# An antibody Fv against a DUF4251 domain-containing protein

The target is a DUF4251 domain-containing protein from Bacteroidota.

Target sequence: MKKLFFLCLLTASIFNCRAQIVHSAEHIILPLPKGAQKLTAQQVNTLTSLTNSQAISKFKLAPPYNFRFDNIVINIYNIGRNEASNNLTRKKASRDEGFSFLKRRGNNSYHSVIKDIYNKRALIVNYTYGGHVYCFVDIQNSDKTFTLPLKLSYPEADSVKAAGLLDDILNNAQFTQ

Starting Fv, numbered sequentially along each chain: VH: QVQLQQSRAELARPGASVKMSCKASGYNFTSGVIQWVKQRPGQALEWIGYITPLLDIIKNNQKFKDKATLTADKSSSTAYMQLSSLTSDDSAVYYCARMYIYTEYWGQGTTLTVSS VL: DIVLTQSPAILSVTPGDSVSLSCRASQSIGDALHWYQQRSHESPRLLITYATRLASGIPSRFSGNGSGTDFTLNINSVETEDFGMYFCQQRARVPWTFGGGTKLEIK

Here is the predicted structure of the unmutated complex.
Amino acid sequence: MKKLFFLCLLTASIFNCRAQIVHSAEHIILPLPKGAQKLTAQQVNTLTSLTNSQAISKFKLAPPYNFRFDNIVINIYNIGRNEASNNLTRKKASRDEGFSFLKRRGNNSYHSVIKDIYNKRALIVNYTYGGHVYCFVDIQNSDKTFTLPLKLSYPEADSVKAAGLLDDILNNAQFTQ
Amino acid sequence: QVQLQQSRAELARPGASVKMSCKASGYNFTSGVIQWVKQRPGQALEWIGYITPLLDIIKNNQKFKDKATLTADKSSSTAYMQLSSLTSDDSAVYYCARMYIYTEYWGQGTTLTVSS
Amino acid sequence: DIVLTQSPAILSVTPGDSVSLSCRASQSIGDALHWYQQRSHESPRLLITYATRLASGIPSRFSGNGSGTDFTLNINSVETEDFGMYFCQQRARVPWTFGGGTKLEIK
């Protein structure tokens, strides 16, 4: 489920052609940022094992689509189209409760927000653990009928880069219905 | 075309508070990270903190935890920094800067003078 | 906190000289080091980001190298507009920190 897309950049009257990965699934087209590379299942398992061995891991299901941009890992899950998947307010409340143990352990990094971004909505949840930031994003169409879950994982040193990457993802995501 | 326009110079008395603004134009305000930096005359740059408007993340230098409060208002495309309980050590130029992946844009600075 | 030590504190040169400015971190910061120029009465200007990447609009006489703890800013054939202060900043860990600066001055 990967579409190779050549993005030609015109700079100083000379264009640069570079392959851009476009994640295309039922009801969504998600152009990935320039330079993203697909990860192998082995690479995913290694990264997941290192980050999920901590007491904070709540997810055991391997994500179906996995990419890397520099030191930033991008995990994309299957699109949700049922009431539970599309109720961002309830999802936020559930995640706020499920991550409340971070504060009890003296970790005050947890934050969650629902934002309107262009013609889309997003639930954004993030926390820091072991020098890494974990960012869970549910991108939703304006009709609230489709929700795409994704995760970014990155070292704190890449925070400026990751913020820009996520902004590009949110801006460029297109729901096809 | 990206611009960060900072508020004008401030003159304040000890113990007062001031709120400085950093108005963004030429880009989507939620895009990027905004840092705040202090520089006393003839001295090095000192990092105060940053705000990530998209993620609602605020990170502060603990040295400034009770001194500086960072906020952002998307509707006005403006970042703010409030300095409280001013002393003469707070007299400095204060900069905001927008960082986006590999690029940066700096405001012109706001000079604060604290005098009795 | 990560301490950045810049050396020398003052570097006196004649235009046309080539110079190197040092920034050393108290612990490894990978490539999360950024170089700034500040001329008198101006805002800081980004020269190098992520240790080696030249910022947009910066002349090619500037270059950066290093990783981990030892970083260098190079200025090949100093020009009169290059005199001023140079700072390094690390963004590997909060709090982000600046070095004390190197003053580049005319001999």
């Amino acid at each position: 489920m990967k579409k190779l897309f050549f993005l030609c950049l015109l700079t100083a009257s000379i264009f640069n052609c570079r392959a851009q990965i476009v994640h295309s699934a039922e009801h969504i087209i998600l152009p990935l940022p320039k330079g993203a590379q697909k990860l192998t299942a082995q690479q995913v398992n290694t990264l997941t094992s290192l980050t999920n061995s901590q007491a904070i891991s709540k997810f055991k299901l391997a994500p179906p689509y996995n990419f890397r941009f520099d030191n930033i890992v991008i995990n994309i899950y299957n699109i949700g189209r049922n009431e539970a998947s599309n109720n961002l307010t309830r999802k936020k409340a559930s995640r706020d409760e499920g991550f409340s143990f971070l504060k009890r352990r003296g970790n005050n990094s947890y934050h969650s927000v629902i934002k309107d971004i262009y013609n889309k909505r997003a639930l954004i949840v993030n926390y820091t653990y072991g020098g890494h930031v974990y960012c869970f994003v549910d991108i939703q169409n304006s009709d609230k009928t489709f929700t795409l879950p994704l995760k970014l994982s990155y070292p704190e040193a890449d925070s400026v880069k990751a913020a820009g990457l996520l902004d590009d993802i949110l801006n460029n995501a297109q729901f096809t219905q | 075309q990206v611009q960060l326009q900072q508020s004008r110079a401030e003159l304040a008395r000890p113990g007062a508070s001031v709120k400085m603004s950093c108005k963004a134009s030429g880009y989507n305000f939620t895009s990027g990270v905004i840092q705040w930096v202090k520089q006393r005359p003839g001295q090095a740059l000192e990092w105060i903190g940053y705000i990530t408007p998209l993620l609602d993340i605020i990170k502060n230098n603990q040295k400034f935890k009770d001194k500086a409060t960072l906020t952002a208002d998307k509707s006005s495309s403006t970042a703010y920094m409030q300095l409280s309980s001013l002393t003469s050590d707070d007299s400095a130029v204060y900069y905001c800067a927008r960082m986006y992946i590999y690029t940066e844009y700096w405001g012109q600075g706001t000079t604060l003078t604290v005098s009795s | 906190d990560i301490v950045l030590t810049q050396s020398p504190a003052i570097l006196s040169v004649t235009p046309g000289d080539s110079v190197s400015l040092s920034c050393r971190a108290s612990q490894s910061i990978g490539d999360a080091l950024h170089w700034y120029q500040q001329r008198s009465h101006e805002s800081p200007r980004l020269l190098i980001t992520y240790a080696t990447r030249l910022a947009s609009g910066i002349p090619s006489r500037f270059s950066g190298n290093g990783s981990g703890t030892d970083f260098t800013l190079n200025i090949n054939s100093v020009e009169t507009e290059d005199f001023g202060m140079y700072f390094c900043q690390q963004r590997a860990r909060v709090p982000w920190t600046f070095g004390g600066g190197t003053k580049l001055e005319i001999k």

Every structure and binding outcome here is a computational prediction, not a measurement.

## Around target K161, G164 and D168

In the first trial, light A32S + Y50N likely makes the Fv a much looser binder. Light Y50, in CDR-L2, rests against target K161, which the shorter asparagine hardly reaches. Light 32 grazes target A157 either way. The lost packing may matter, but the two changes arrive together, and we keep the starting design as the parent.

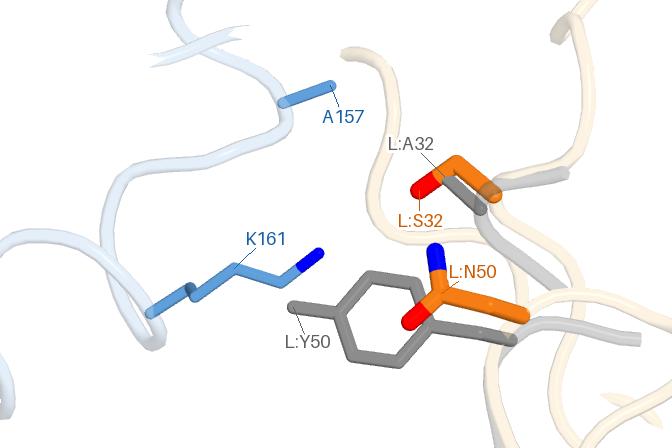
Light Y50N and A32S near target A157 and K161, with old side chains gray, new ones orange and target residues blue. Each close-up shows one of several predicted models, with close polar atoms joined by dashes; the text counts only contacts that most of the models share.

According to the structural model, heavy P53K + Y100L decreases binding. Heavy 53, in CDR-H2, keeps its backbone hydrogen bond to target K115. In CDR-H3, heavy Y100 packs against target G164 and hydrogen-bonds to D168, whereas leucine only brushes V160. Neighboring contacts rearrange too, so the cause is uncertain.

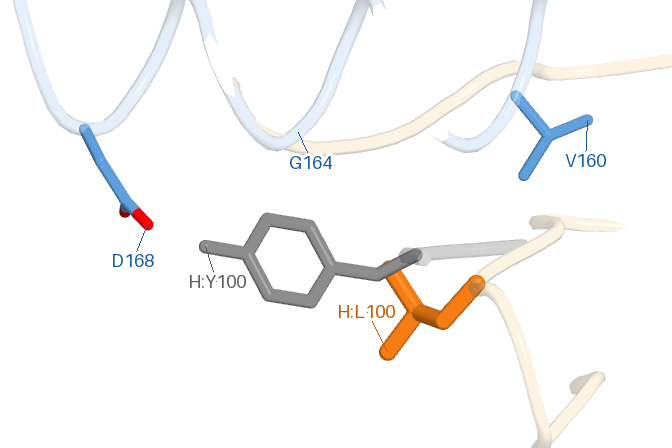
Heavy Y100L with target V160, G164 and D168.

Following heavy P53I + Y100E, the complex is predicted to be about equally stable. Neither new residue holds a steady contact, but CDR-H1 picks up backbone hydrogen bonds to target D167 and N171, which may compensate. The parent stays.

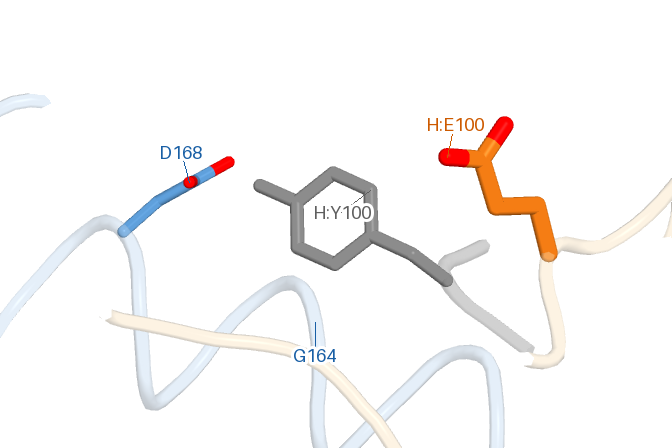
Heavy Y100E with target G164 and D168.

With heavy Y100L + I101Y introduced, predicted affinity rises. Leucine again contributes little contact, but look next door. Heavy I101 packs only against target G164, while tyrosine spreads across F69, K161, G164 and L165. It also hydrogen-bonds to D168 and to the backbone of G164 and L165.

Glycine leaves room on a helix for a broad ring, and tyrosine's hydroxyl adds polar bonding, so heavy Y101 is the plausible source of the gain. This pair becomes the parent.

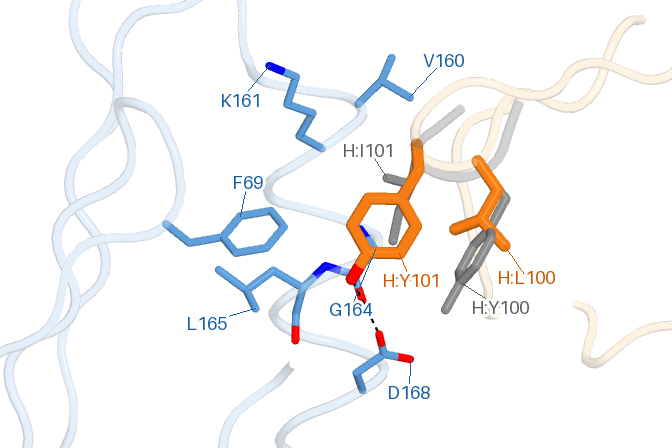
Heavy I101Y and Y100L with target F69, V160, K161, G164, L165 and D168.

When heavy Y101K + light R91Q is introduced, the modelled complex is much weaker. The lysine forms a salt bridge with target D168 but gives up the ring's packing and its hydrogen bonds to the target backbone. Light 91, in CDR-L3, stays on the fringe. One charge pair seems a poor exchange for that whole network.

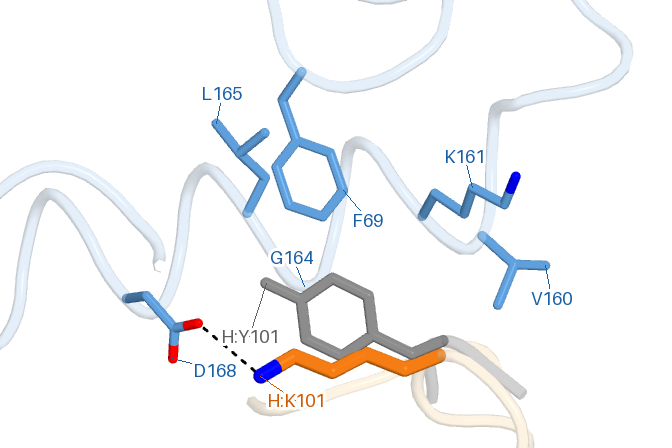
Heavy Y101K with target F69, V160, K161, G164, L165 and D168.

## CDR-H2 and the surrounding loops

Heavy L54D + I57L likely makes the Fv much looser than its parent. Heavy L54 lies against target L166, D167 and L170. Aspartate there gains a salt bridge to target K115, but heavy D56 loses its own, and the new charge sits close to target D167. Heavy 57 packs against target N126 as before. I would suspect the acid, placed between a greasy surface and a like charge.

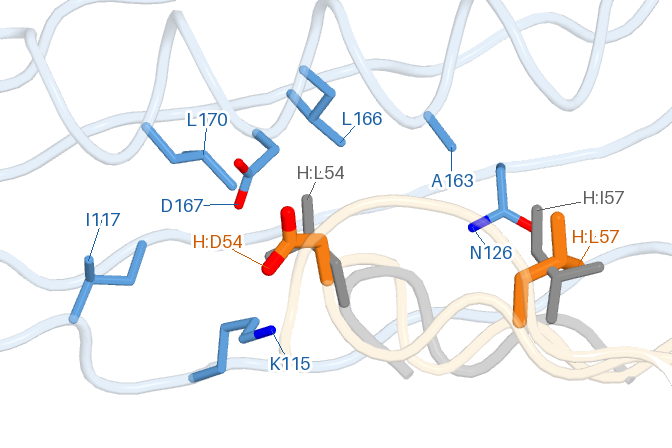
Heavy L54D and I57L with target K115, I117, N126, L166, D167 and L170.

The model indicates that heavy P53I + light A92S increases binding, and we carry both forward. The contacts do not explain why. Heavy 53 trades its backbone hydrogen bond with target K115 for a glancing touch on D167, and light 92 remains just within reach of target E156 and A157.

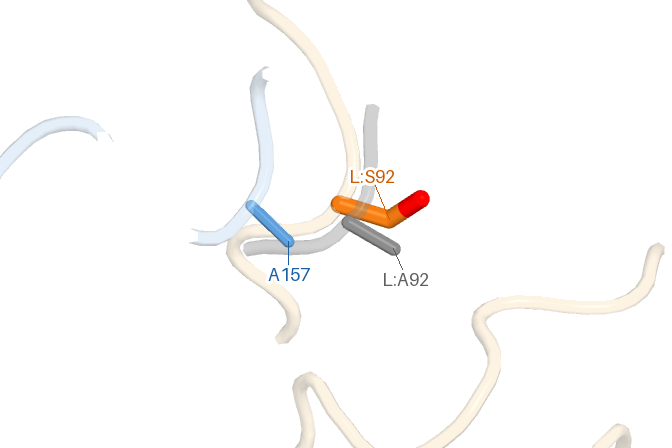
Light A92S beside target A157.

Following heavy T30K + S31Y, in CDR-H1, the complex is predicted to be less stable. The lysine makes a salt bridge with target D168, but the backbone hydrogen bond from heavy 30 to target N171 goes. Heavy 31 exchanges its hydrogen bond to target D168 for one from its backbone to D167, and heavy L54 slips off target L170. Small polar residues may simply fit this edge better.

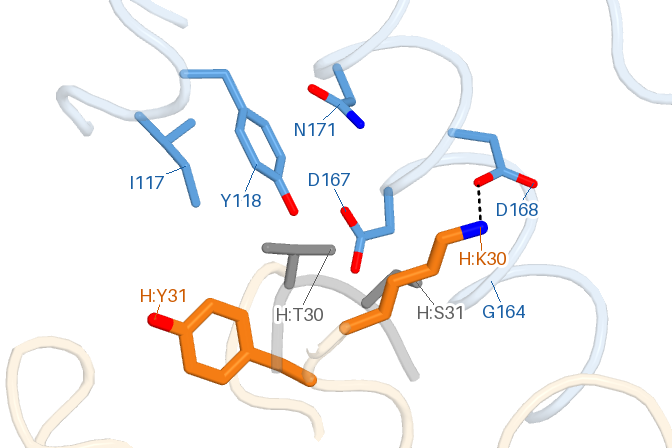
Heavy T30K and S31Y with target D167, D168 and N171.

With heavy T52L + Y101M introduced, predicted affinity falls. Heavy 52 loses only a faint contact with target A163. Methionine still covers target F69, K161 and G164, but it misses L165 and makes none of tyrosine's hydrogen bonds. That suggests hydrophobic bulk alone is not enough at heavy 101.

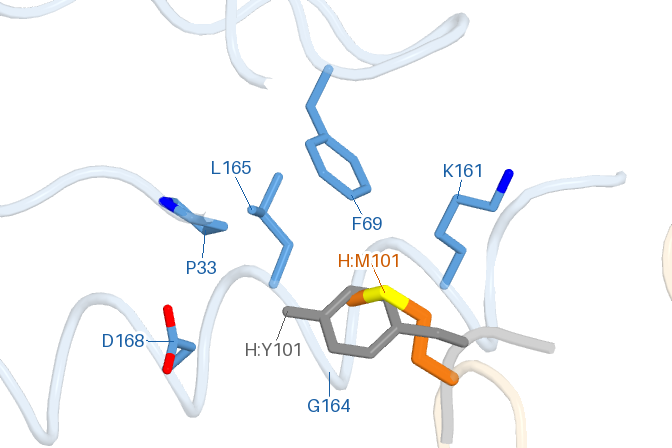
Heavy Y101M with target F69, K161, G164, L165 and D168.

When heavy L55Q + L100Y is introduced, the modelled complex is tighter. Heavy L55 packs against target K115, I124, L166 and L170. Glutamine keeps only L166 of these, but its amide hydrogen-bonds to D167. The restored heavy Y100 packs against target G164 and D168 and hydrogen-bonds to D168, now alongside heavy Y101.

Both changes give a target aspartate a neutral hydrogen-bonding partner, which may explain the gain, though we cannot divide the credit. This is our new parent.

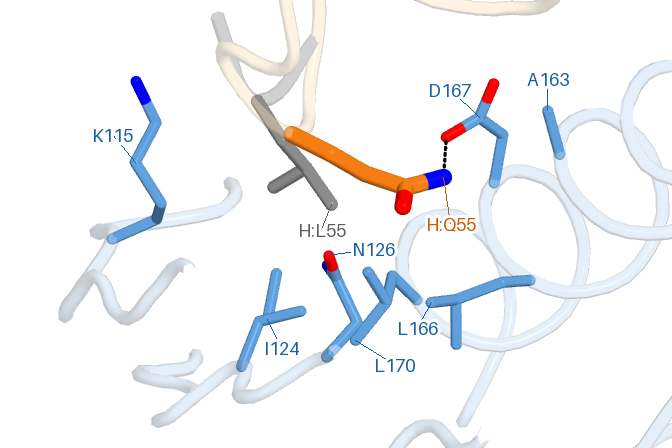
Heavy L55Q with target K115, I124, L166, D167 and L170.

## Target K115, K161 and their neighbors

Heavy V33T + D56E likely leaves the Fv neither tighter nor looser, so the parent stands. Glutamate preserves both the salt bridge to target K115 and the backbone hydrogen bond to H111. Heavy 33 makes only marginal contact before and after.

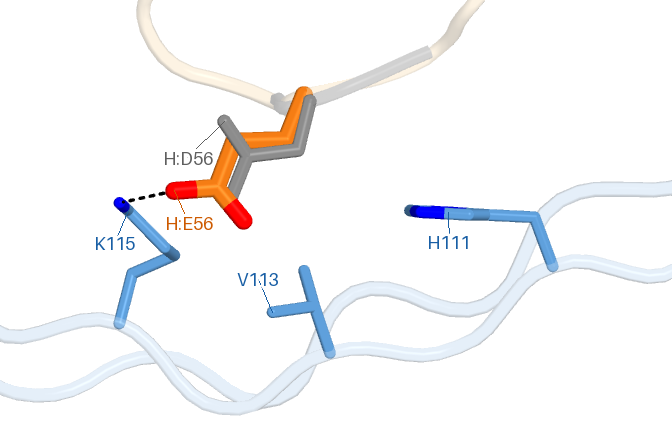
Heavy D56E with target H111, V113 and K115.

According to the model, heavy Y105H + light Y50A leaves binding essentially unaffected. Heavy 105 has no steady contact in either form. Alanine gives up light Y50's packing on target K161 and its hydrogen bond to the A157 backbone, while light S92 gains a backbone bond to that same A157. So light Y50 looks dispensable in this parent, and we should be wary of blaming the first trial on its lost ring.

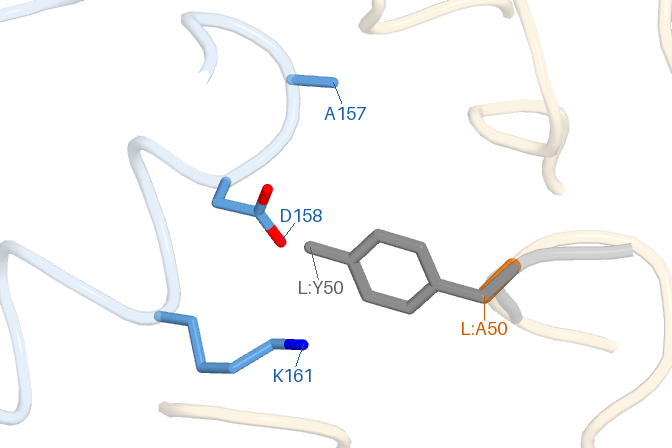
Light Y50A with target A157, D158 and K161.

Following heavy Q55N + Y101I, the complex is expected to be less stable. Asparagine, one carbon shorter than glutamine, loses target L166 and D167 and only skims the nearby strands. Isoleucine at heavy 101 keeps just target G164. Either loss could account for the result.

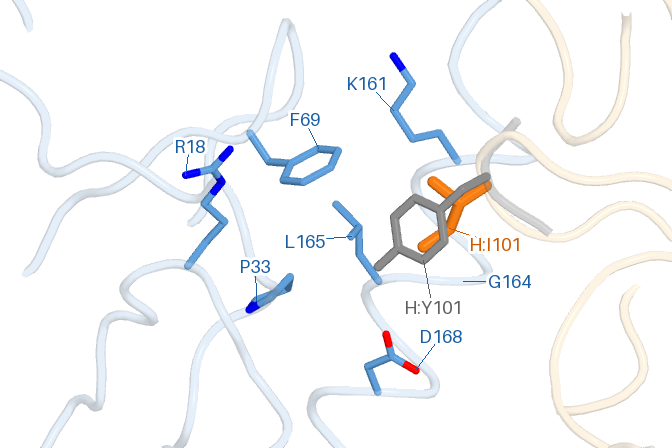
Heavy Y101I with target F69, K161, G164, L165 and D168.

With heavy L54F + Y101T introduced, predicted affinity falls sharply. Phenylalanine keeps target I117 and L170 and adds K115 and I124, but leaves D167, as does heavy Q55. Threonine at heavy 101 retains only target K161. Losing the tyrosine is again a likely cause, though the larger residue at heavy 54 may share the blame.

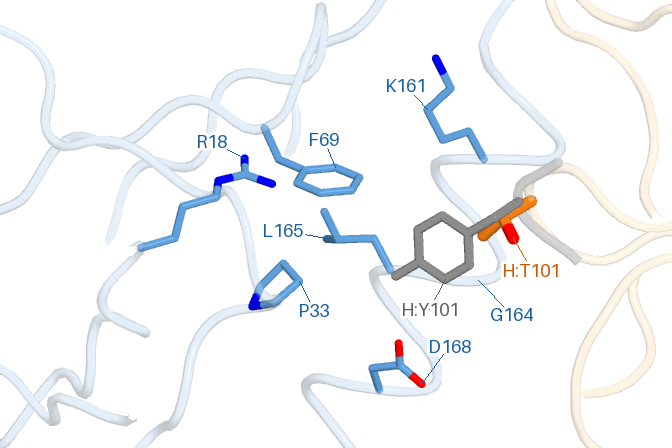
Heavy Y101T with target F69, K161, G164, L165 and D168.

When heavy D56S + light Y50R is introduced, the modelled complex is about as tight as the parent's. Serine replaces the salt bridge to target K115 with a hydrogen bond. Arginine abandons light Y50's contacts and pairs with target D158, but it also approaches the positive K161, so attraction and repulsion may cancel.

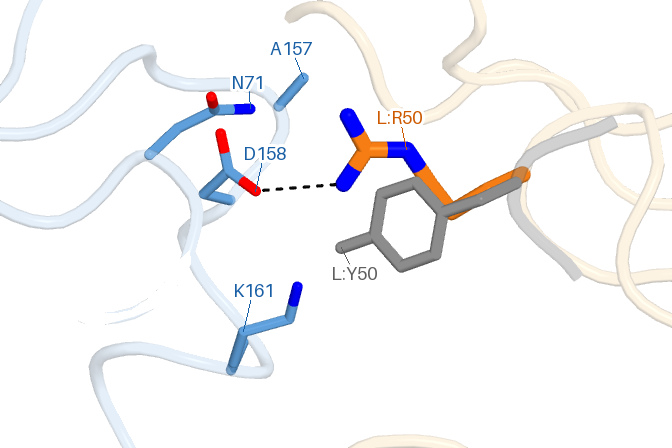
Light Y50R with target A157, D158 and K161.

Heavy D56S + light V94T likely makes the binder neither tighter nor looser. Serine again hydrogen-bonds to target K115, and light 94 bonds to target E156 through its backbone with either side chain. With two such outcomes, the charge at heavy 56 appears optional.

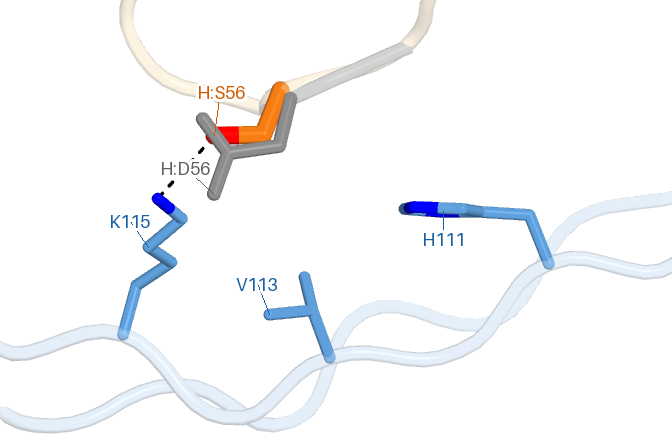
Heavy D56S with target H111, V113 and K115.

In the model, heavy Y105L + light R91L leaves binding about the same. Heavy 105 still has no steady contact, and light 91 only grazes target E156, A157 and V160, so there is little to gain or lose. The parent is unchanged.

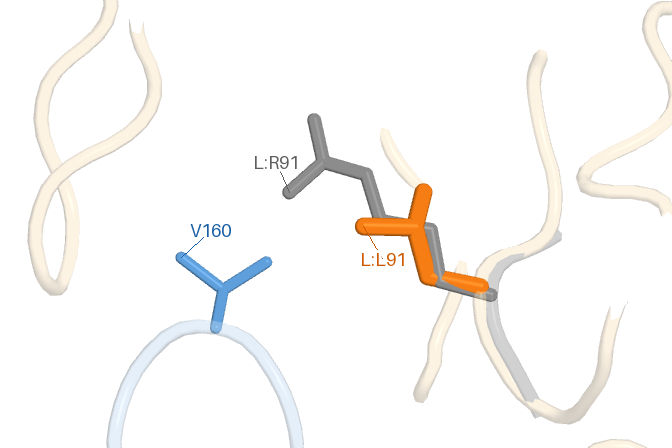
Light R91L beside target V160.

## What this target wants

The best design is the parent formed in the tenth trial. It differs from the start by heavy P53I + L55Q + I101Y and light A92S, with heavy 100 back to tyrosine. It is predicted to bind far better than the start, through a confidently modelled interface.

Final sequence: VH: QVQLQQSRAELARPGASVKMSCKASGYNFTSGVIQWVKQRPGQALEWIGYITILQDIIKNNQKFKDKATLTADKSSSTAYMQLSSLTSDDSAVYYCARMYYYTEYWGQGTTLTVSS VL: DIVLTQSPAILSVTPGDSVSLSCRASQSIGDALHWYQQRSHESPRLLITYATRLASGIPSRFSGNGSGTDFTLNINSVETEDFGMYFCQQRSRVPWTFGGGTKLEIK

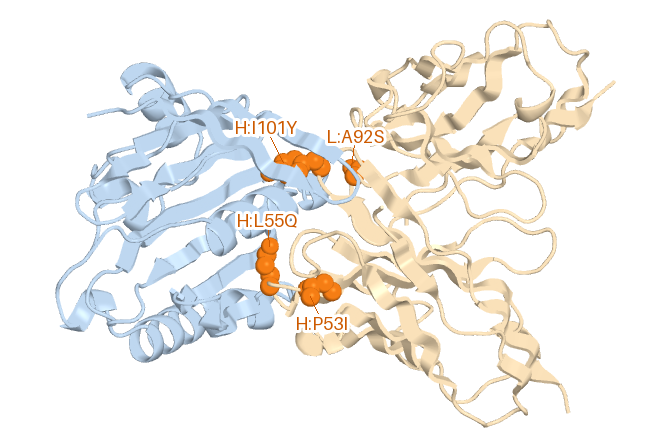
The whole final complex, with the target pale blue, the binder pale orange and side chains that differ from the start as orange spheres.

The predictions favor a binder that covers the target helix from V160 to N171. The clearest preference is tyrosine at heavy 101, lying over target G164 between F69, K161 and L165 and hydrogen-bonding to D168. Every trial replacing it fares worse, although each also carries a second change. Beside it, the favored design has heavy Y100 on target D168, heavy Y102 on target K161, and heavy M99 and light W96 on target V160.

Farther along, the predictions favor a nonpolar leucine at heavy 54 against target I117 and L170, glutamine at heavy 55 to reach target D167, and small polar residues at heavy 30 and 31. Heavy 56 accepts aspartate, glutamate or serine opposite target K115. Heavy 105 and light 50, 91 and 94 tolerate some substitutions.

What the predictions suggest avoiding is an acid at heavy 54, bulky residues at heavy 30 and 31, and any trade of close packing and hydrogen bonds along this helix for a lone salt bridge.